A phenylalanine on one of the target's helices, ringed by side chains from the binder's first and third helices, is the landmark of this site. The target is an excisionase family DNA binding domain-containing protein from Bacillota, and the binder is a helical miniprotein of 87 residues.

Target sequence: MRKRKMYLSVEDVAEVFGISVSFAYRVVERMNADLANKNYYVILGRVPTRYVEDKIYGLEHVEQYLSEEKAI

Starting binder: SAEEERREIRQIMKDMLLNLELAKKVSSSERNVRQYEAFQRIIRRILEHPEEFTDEEIFAFAVFLMILRVYVYGLMRRHGIPISRAQ

This is the structural model for those sequences.
Amino acid sequence: MRKRKMYLSVEDVAEVFGISVSFAYRVVERMNADLANKNYYVILGRVPTRYVEDKIYGLEHVEQYLSEEKAI
Amino acid sequence: SAEEERREIRQIMKDMLLNLELAKKVSSSERNVRQYEAFQRIIRRILEHPEEFTDEEIFAFAVFLMILRVYVYGLMRRHGIPISRAQ
């Protein structure tokens, strides 16, 4: 059973989302840019576990994003 | 490479068409079923008419889909009960 991690590495993100490490690098970079714009502390090459979990359980938040989707 | 990334994004989208179909069958929420159908329509539009979208729009939607995929896998794993037809 995997220990609770406060941060996910790029490799962890690749595993969680089932994507390549190359793609995961871009995803982590985007997530950290979002966090930095909100004045959160960021660590290069890592993303807070809580941030990723909030994205998964935030279905209403995701619905708002999609409801404003015009071209997609 | 950019070509490898586009290939991976297209595969995520094709996989999610199937995953969302399964999620509709196990979901007891009509609201969620309607959302899954809306996502499938967007996926088909991107796959059939990618020239209508920027690379940034496709990437952003792919990121959303990979997150949704984790939720959908969790839903299917947790659901050991047949899909309710109470609509």
């Amino acid at each position: 059973m995997r220990k609770r991690k406060m941060y996910l590495s790029v490799e962890d993100v690749a595993e969680v989302f089932g994507i390549s490490v190359s793609f995961a690098y871009r995803v982590v970079e985007r997530m950290n840019a979002d966090l930095a714009n909100k004045n959160y502390y960021v660590i290069l090459g890592r993303v807070p576990t809580r941030y990723v979990e909030d994205k998964i359980y935030g279905l209403e938040h995701v619905e708002q994003y999609l409801s404003e989707e015009k071209a997609i | 490479s950019a070509e490898e990334e586009r290939r991976e994004i297209r595969q995520i989208m094709k996989d999610m068409l199937l995953n969302l179909e399964l999620a509709k069958k196990v979901s007891s929420s009509e609201r969620n079923v309607r959302q899954y159908e809306a996502f499938q329509r967007i996926i088909r539009r991107i796959l059939e008419h990618p020239e209508e979208f920027t690379d940034e729009e496709i990437f952003a939607f792919a990121v959303f889909l990979m997150i949704l995929r984790v939720y959908v896998y969790g839903l299917m794993r947790r659901h050991g009960i047949p899909i309710s037809r109470a609509q």

All structures and binding effects here are computed predictions, with nothing measured. Each candidate is made from, and compared with, the best design so far, called the parent sequence.

## Candidate 1: Q35I + I67F

Binder Gln35, on helix 2, has no stable partner, while Ile67, on helix 3, lies against target Phe17, Lys55 and Ile56. The predicted effect of Q35I + I67F is stronger binding.

Phe67 keeps those contacts and also reaches target Met31 and Val52, probably filling this hydrophobic pocket more fully. Ile35 meets target Val62, Glu63 and Leu66, and binder Phe64 picks up target Leu59. Either replacement could supply the gain, and both are carried forward.

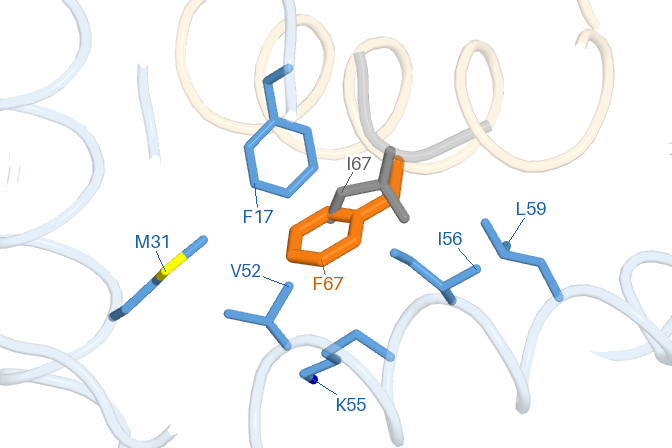
I67F among target Phe17, Met31, Val52, Lys55 and Ile56, with the old side chain gray, the new one orange and the target's residues blue. Dashes in these pictures mark polar contacts in a single prediction; the text goes by what most predictions agree on, which may be fewer bonds.

## Candidate 2: F59H + F67M

Binder Phe59, on helix 3, rests on the target's landmark Phe23 and on its Arg26 and Arg30, while Phe67 occupies the pocket. With F59H + F67M, modelled binding drops sharply.

His59 retains only target Phe23, and Met67 only target Phe17 and Lys55. Thinner packing is a plausible cause, though the blame cannot be divided. The parent sequence stays.

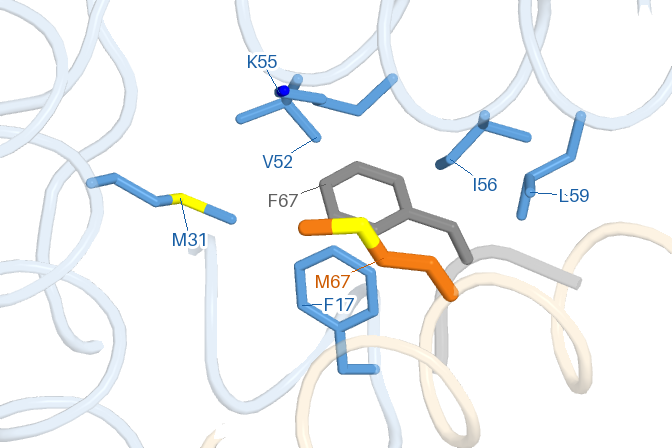
F67M with target Phe17, Met31, Val52, Lys55 and Ile56.

## Candidate 3: A38V

A38V enlarges a helix 2 alanine that touches target Leu66. The computed outcome is a decline in binding.

Val38 makes no lasting contact, binder Ile35 loses target Glu63 and Leu66, and binder Phe64 loses target Leu59. Valine branches close to the backbone and suits helices less well than alanine, so it may shift how helix 2 sits. Ala38 is kept.

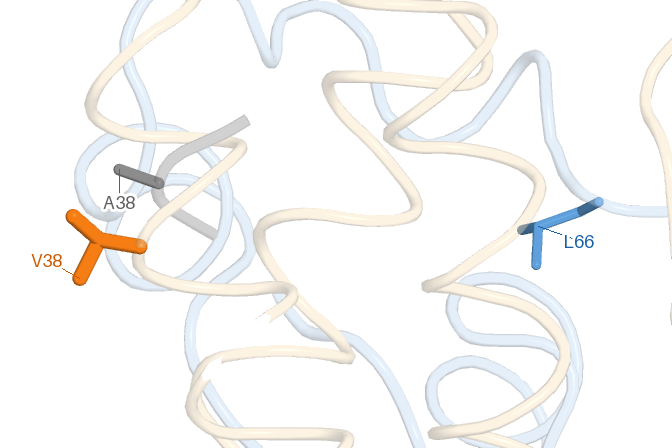
A38V beside target Leu66.

## Candidate 4: E8I + R31K

Binder Glu8, on helix 1, hydrogen bonds to the backbone and side chain of target Ser20 and touches Phe23. Binder Arg31, on helix 2, forms a salt bridge with target Glu63. Predicted affinity for E8I + R31K falls far below that of the parent sequence.

Ile8 still touches Phe23, but its side chain cannot hydrogen bond, and Lys31 does not keep the bridge. Both polar losses may contribute, and neither replacement is retained.

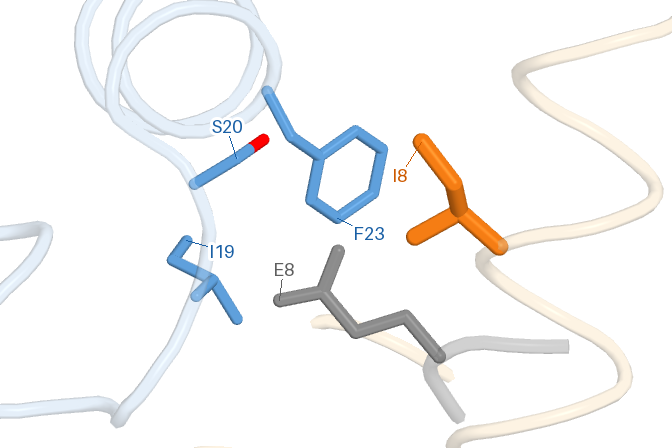
E8I near target Ile19, Ser20 and Phe23.

## Candidate 5: E8K + F39N

E8K reverses the charge facing target Ser20, and F39N replaces a helix 2 ring lying on target Leu66. The expected effect is much weaker binding.

Lys8 bonds to the Ser20 side chain but no longer to its backbone, and Asn39 has no steady partner. Lysine cannot accept a hydrogen bond from a backbone NH, and asparagine offers little nonpolar surface, so either could be costly. The pair is dropped.

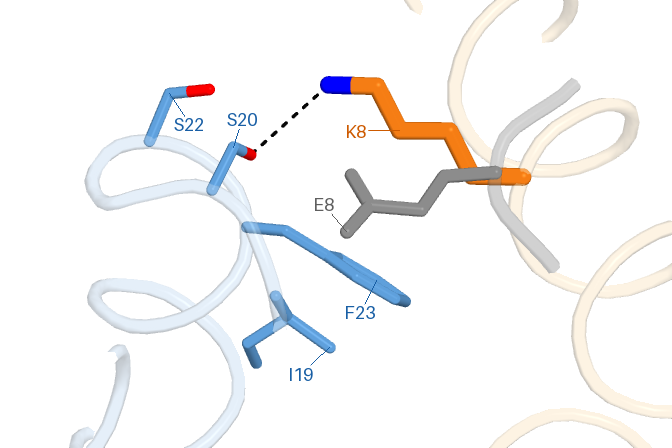
E8K near target Ile19, Ser20, Ser22 and Phe23.

## Candidate 6: F67H

F67H changes only the binder ring held among target Phe17, Met31, Val52, Lys55 and Ile56. Binding drops steeply in the model.

His67 touches target Phe17, Lys55 and Leu59, giving up Met31, Val52 and Ile56. A smaller, polar ring seems poorly matched to so oily a pocket, and Phe67 remains.

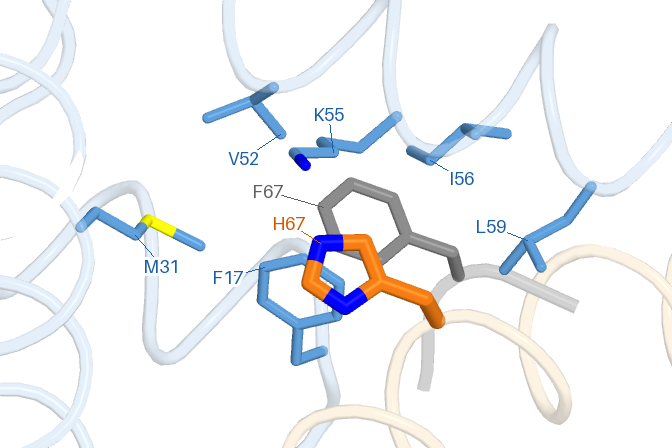
F67H among target Phe17, Met31, Val52, Lys55, Ile56 and Leu59.

## Candidate 7: I58W + Y71I

Two replacements are made on helix 3: I58W, at a position with no regular target contact, and Y71I, where tyrosine meets target Leu59 and Glu60. The predicted outcome is a large decline.

This binder cannot be placed reliably on the target, so there are no trustworthy contacts to explain the result. The parent sequence stands.

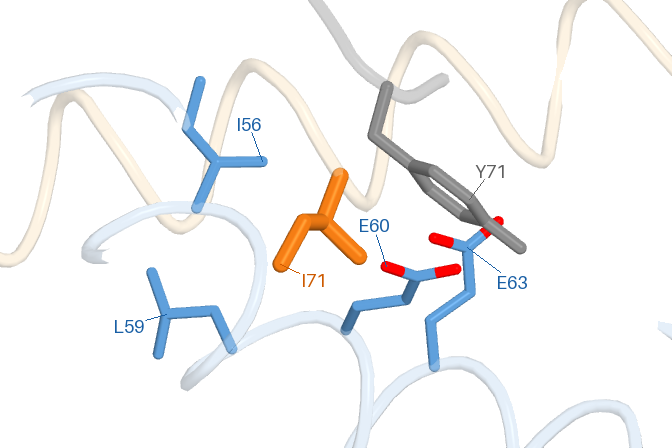
Y71I with target Ile56, Leu59, Glu60 and Glu63.

## Candidate 8: A38Y + F59Y

A38Y + F59Y puts tyrosines where binder Ala38 touches target Leu66 and binder Phe59 touches target Phe23, Arg26 and Arg30. Computed affinity is lower than for the parent sequence.

Those contacts persist, and Tyr59 adds hydrogen bonds to the backbone of target Arg26 and Val27. The contacts do not explain the decline, a reminder that extra hydrogen bonds need not improve a design. Neither tyrosine is kept.

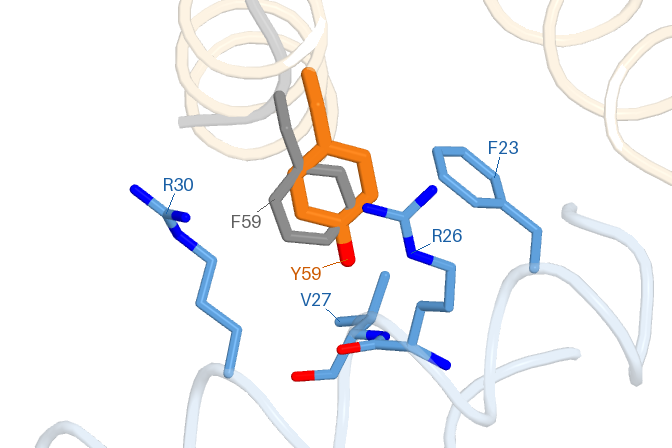
F59Y against target Phe23, Arg26, Val27 and Arg30.

## Candidate 9: F39L + F59Y

F59Y returns at the same patch, now with F39L, which shrinks the binder residue on target Leu66. The modelled effect is that binding gets weaker.

Leu39 touches target Val62 instead, and Tyr59 loses target Arg26. Binder Arg41 gains a salt bridge to target Glu69, while binder Phe64 and Tyr71 leave target Leu59. The interface appears to settle differently, with neither replacement isolated as the cause. Both are set aside.

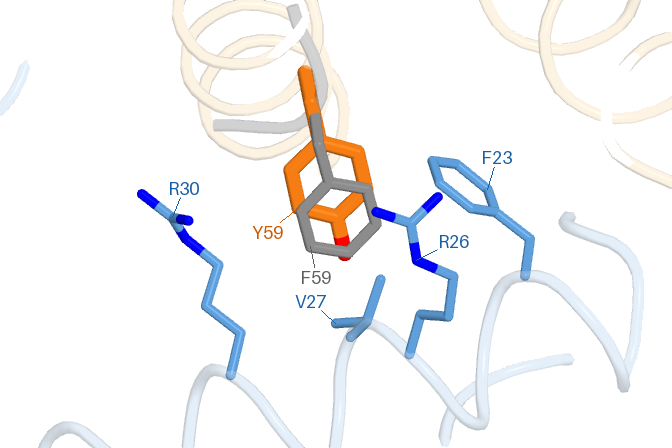
F59Y with target Phe23, Arg26, Val27 and Arg30.

## Candidate 10: F39I

F39I alone exchanges the helix 2 ring on target Leu66 for a branched aliphatic group. Binding falls, according to the model.

Ile39 still touches Leu66, so no lost partner accounts for this. A broad ring may simply cover this surface better, which would also fit the asparagine and leucine candidates. Phe39 stays.

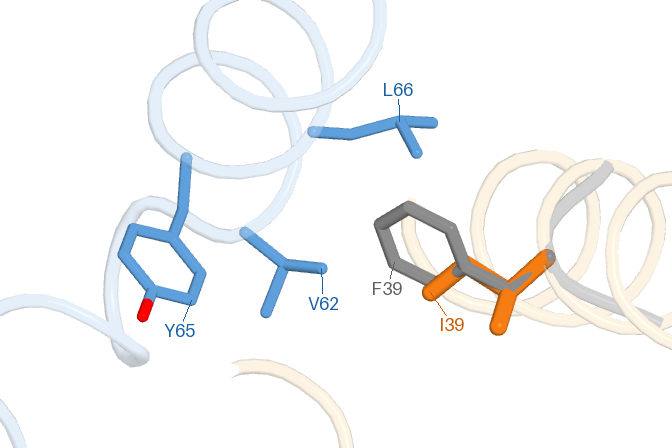
F39I beside target Val62, Tyr65 and Leu66.

## Candidate 11: E8M

The single replacement E8M removes the binder carboxylate that bonds to target Ser20. The expected outcome for binding is a decline.

Met8 lies against target Ile19 and Phe23 without bonding to Ser20. Because this change comes alone, it is the clearest sign that nonpolar contact does not make up for those hydrogen bonds. Glu8 is retained.

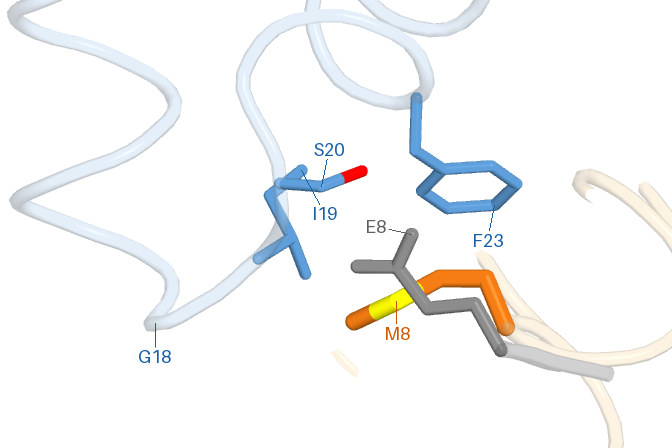
E8M near target Gly18, Ile19, Ser20 and Phe23.

## Candidate 12: R69L + V70W

On helix 3, Arg69 hydrogen bonds to the backbone of target Phe17, and Val70 touches target Phe17 and Ile56. Predicted affinity for R69L + V70W falls short of the parent sequence.

Trp70 keeps valine's partners and adds target Val16, including a bond to its backbone, but Leu69 makes no stable contact. Losing arginine's bond may outweigh that gain, or tryptophan may be too bulky. The pair is discarded.

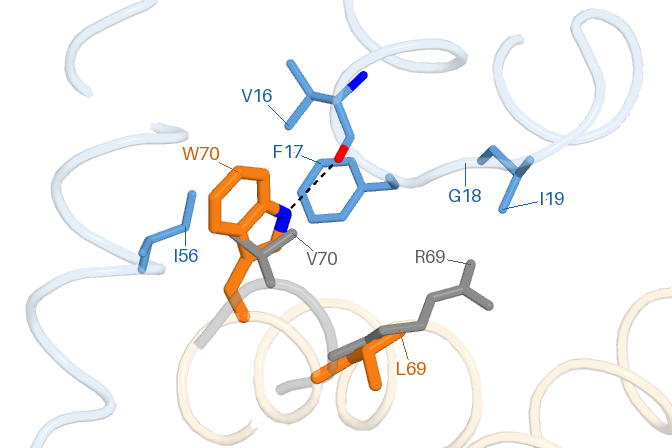
R69L + V70W with target Val16, Phe17, Gly18 and Ile56.

## Candidate 13: I9F + E57W

Binder Ile9, on helix 1, touches target Phe23, and binder Glu57, on helix 3, touches target Ile72. I9F + E57W is expected to weaken binding.

Phe9 stays on Phe23, while Trp57 only grazes Ile72. Binder Glu5 loses Phe23, and binder Glu56 loses its salt bridge to target Arg30, suggesting that added bulk displaces neighbours. Neither replacement goes forward.

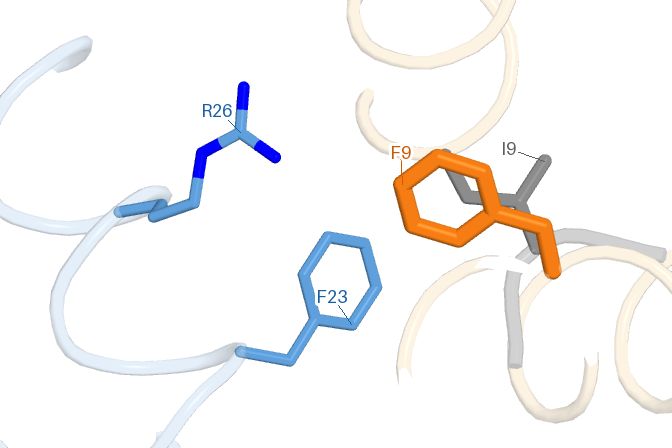
I9F beside target Phe23 and Arg26.

## Candidate 14: E8G + E56Q

E8G removes the side chain bonded to target Ser20, and E56Q neutralizes the helix 3 partner of target Arg30. Modelled binding drops a long way.

No dependable bound arrangement emerges, so contacts cannot supply the reason. Lost polar anchors and glycine's tendency to loosen helices are both possibilities. The parent sequence is unchanged.

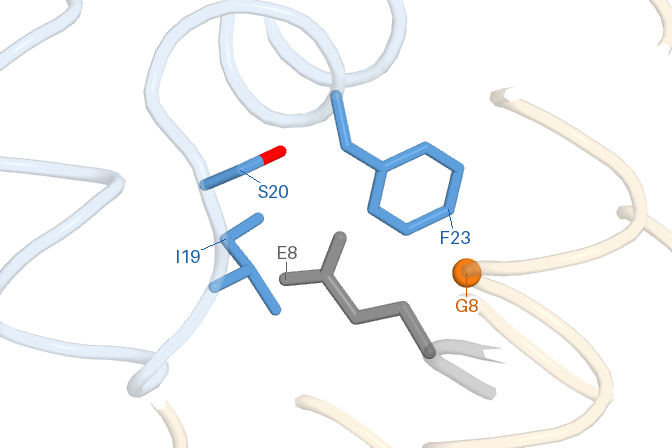
E8G near target Ile19, Ser20 and Phe23.

## Candidate 15: I35K + M66L

The binder receives I35K, where isoleucine meets target Val62, Glu63 and Leu66, and M66L, where a helix 3 methionine meets target Phe17, Ile19, Phe23 and Val27. The computed outcome is improved binding.

Lys35 has no steady partner, and binder Leu66 keeps only Phe17 and Ile19, although binder Val63 takes up Val27. Binder Glu56 and Phe64 lose target Arg30 and Leu59, respectively. These contacts do not explain the gain. Perhaps leucine's lower flexibility helps, or lysine suits a partly exposed position. Both enter the parent sequence.

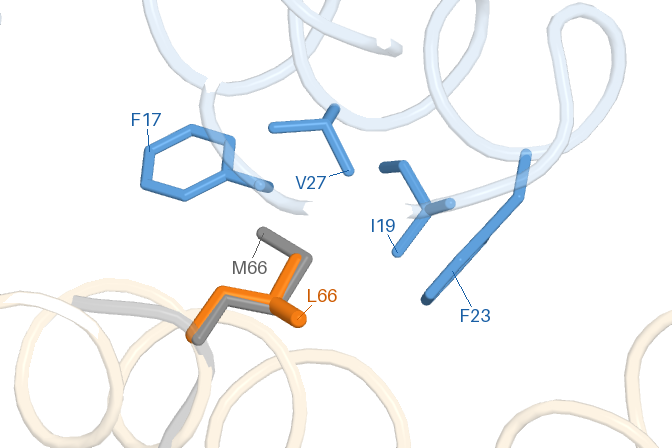
M66L among target Phe17, Ile19, Phe23 and Val27.

## Candidate 16: F64D

F64D puts a small acidic side chain on helix 3, in place of a ring that now lacks any stable target contact. Predicted affinity rises far above that of the parent sequence.

Asp64 touches target His61 and Tyr65 and hydrogen bonds to the tyrosine. Binder Ile42 and Phe61 also reach Tyr65, and binder Phe67 reaches His61, although binder Ile12 loses target Phe23. Removing the ring probably lets this target helix settle closer, with aspartate providing a polar partner. F64D is carried forward.

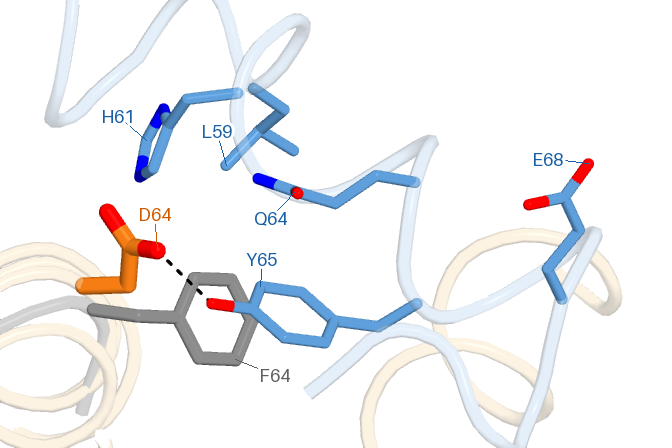
F64D with target Leu59, His61, Gln64, Tyr65 and Glu68.

## Candidate 17: K35I + F67M

In the new parent sequence, binder Lys35 lies on target Val62 and Leu66, and Phe67 fills its pocket beside target His61. K35I + F67M is predicted to leave binding about the same.

Ile35 keeps lysine's partners, while Met67 loses target Met31 and Val52. Unless the replacements offset each other, methionine is tolerated here, which points tentatively to F59H as the larger problem in candidate 2. The parent sequence is kept.

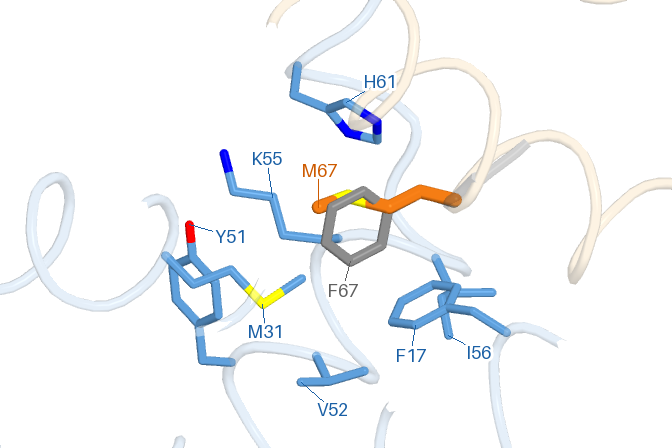
F67M among target Phe17, Met31, Val52, Lys55, Ile56 and His61.

## The resulting design

The best design overall is candidate 16, which differs from the start by Q35K + F64D + M66L + I67F. It is predicted to bind far better, through a confidently modelled interface.

Final binder: SAEEERREIRQIMKDMLLNLELAKKVSSSERNVRKYEAFQRIIRRILEHPEEFTDEEIFAFAVDLLFLRVYVYGLMRRHGIPISRAQ

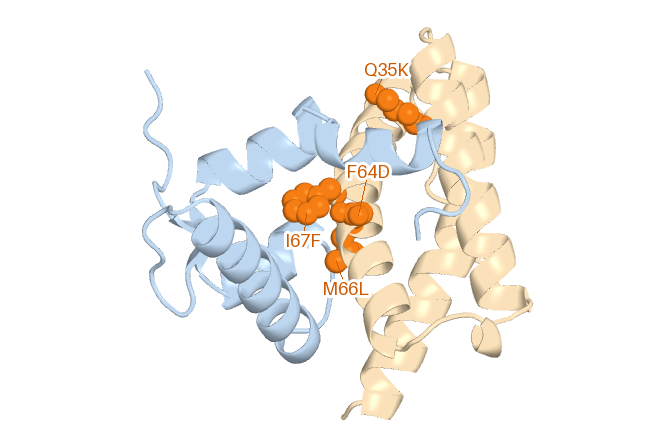
The whole final complex, with the target pale blue, the binder pale orange and side chains that differ from the start as orange spheres.

## What this target wants from a binder

The predictions favor a nonpolar face on helix 3, with binder Leu66, Phe67 and Val70 gathered around target Phe17. Position 67 suits a large hydrophobic side chain, phenylalanine or possibly methionine. Binder Ile9 and Phe59 cover target Phe23. Near target His61 and Tyr65, aspartate is strongly favored over phenylalanine at binder position 64, alongside a small Ala38 and an aromatic Phe39. Position 35 appears to accept lysine or isoleucine.

Around this core, the predictions favor keeping the polar links, most clearly binder Glu8 to target Ser20. Binder Arg69 bonds to the backbone of target Phe17 and Gly18, and binder Glu5 and Glu56 pair with target Arg26 and Arg30, though none of these is tested alone.

The binder changes to avoid, by these predictions, are histidine at 67, valine at 38, a smaller residue at 39 and loss of the carboxylate at 8. Replacements at 9, 59 and 69 to 71 also fare poorly, but only paired changes support that warning.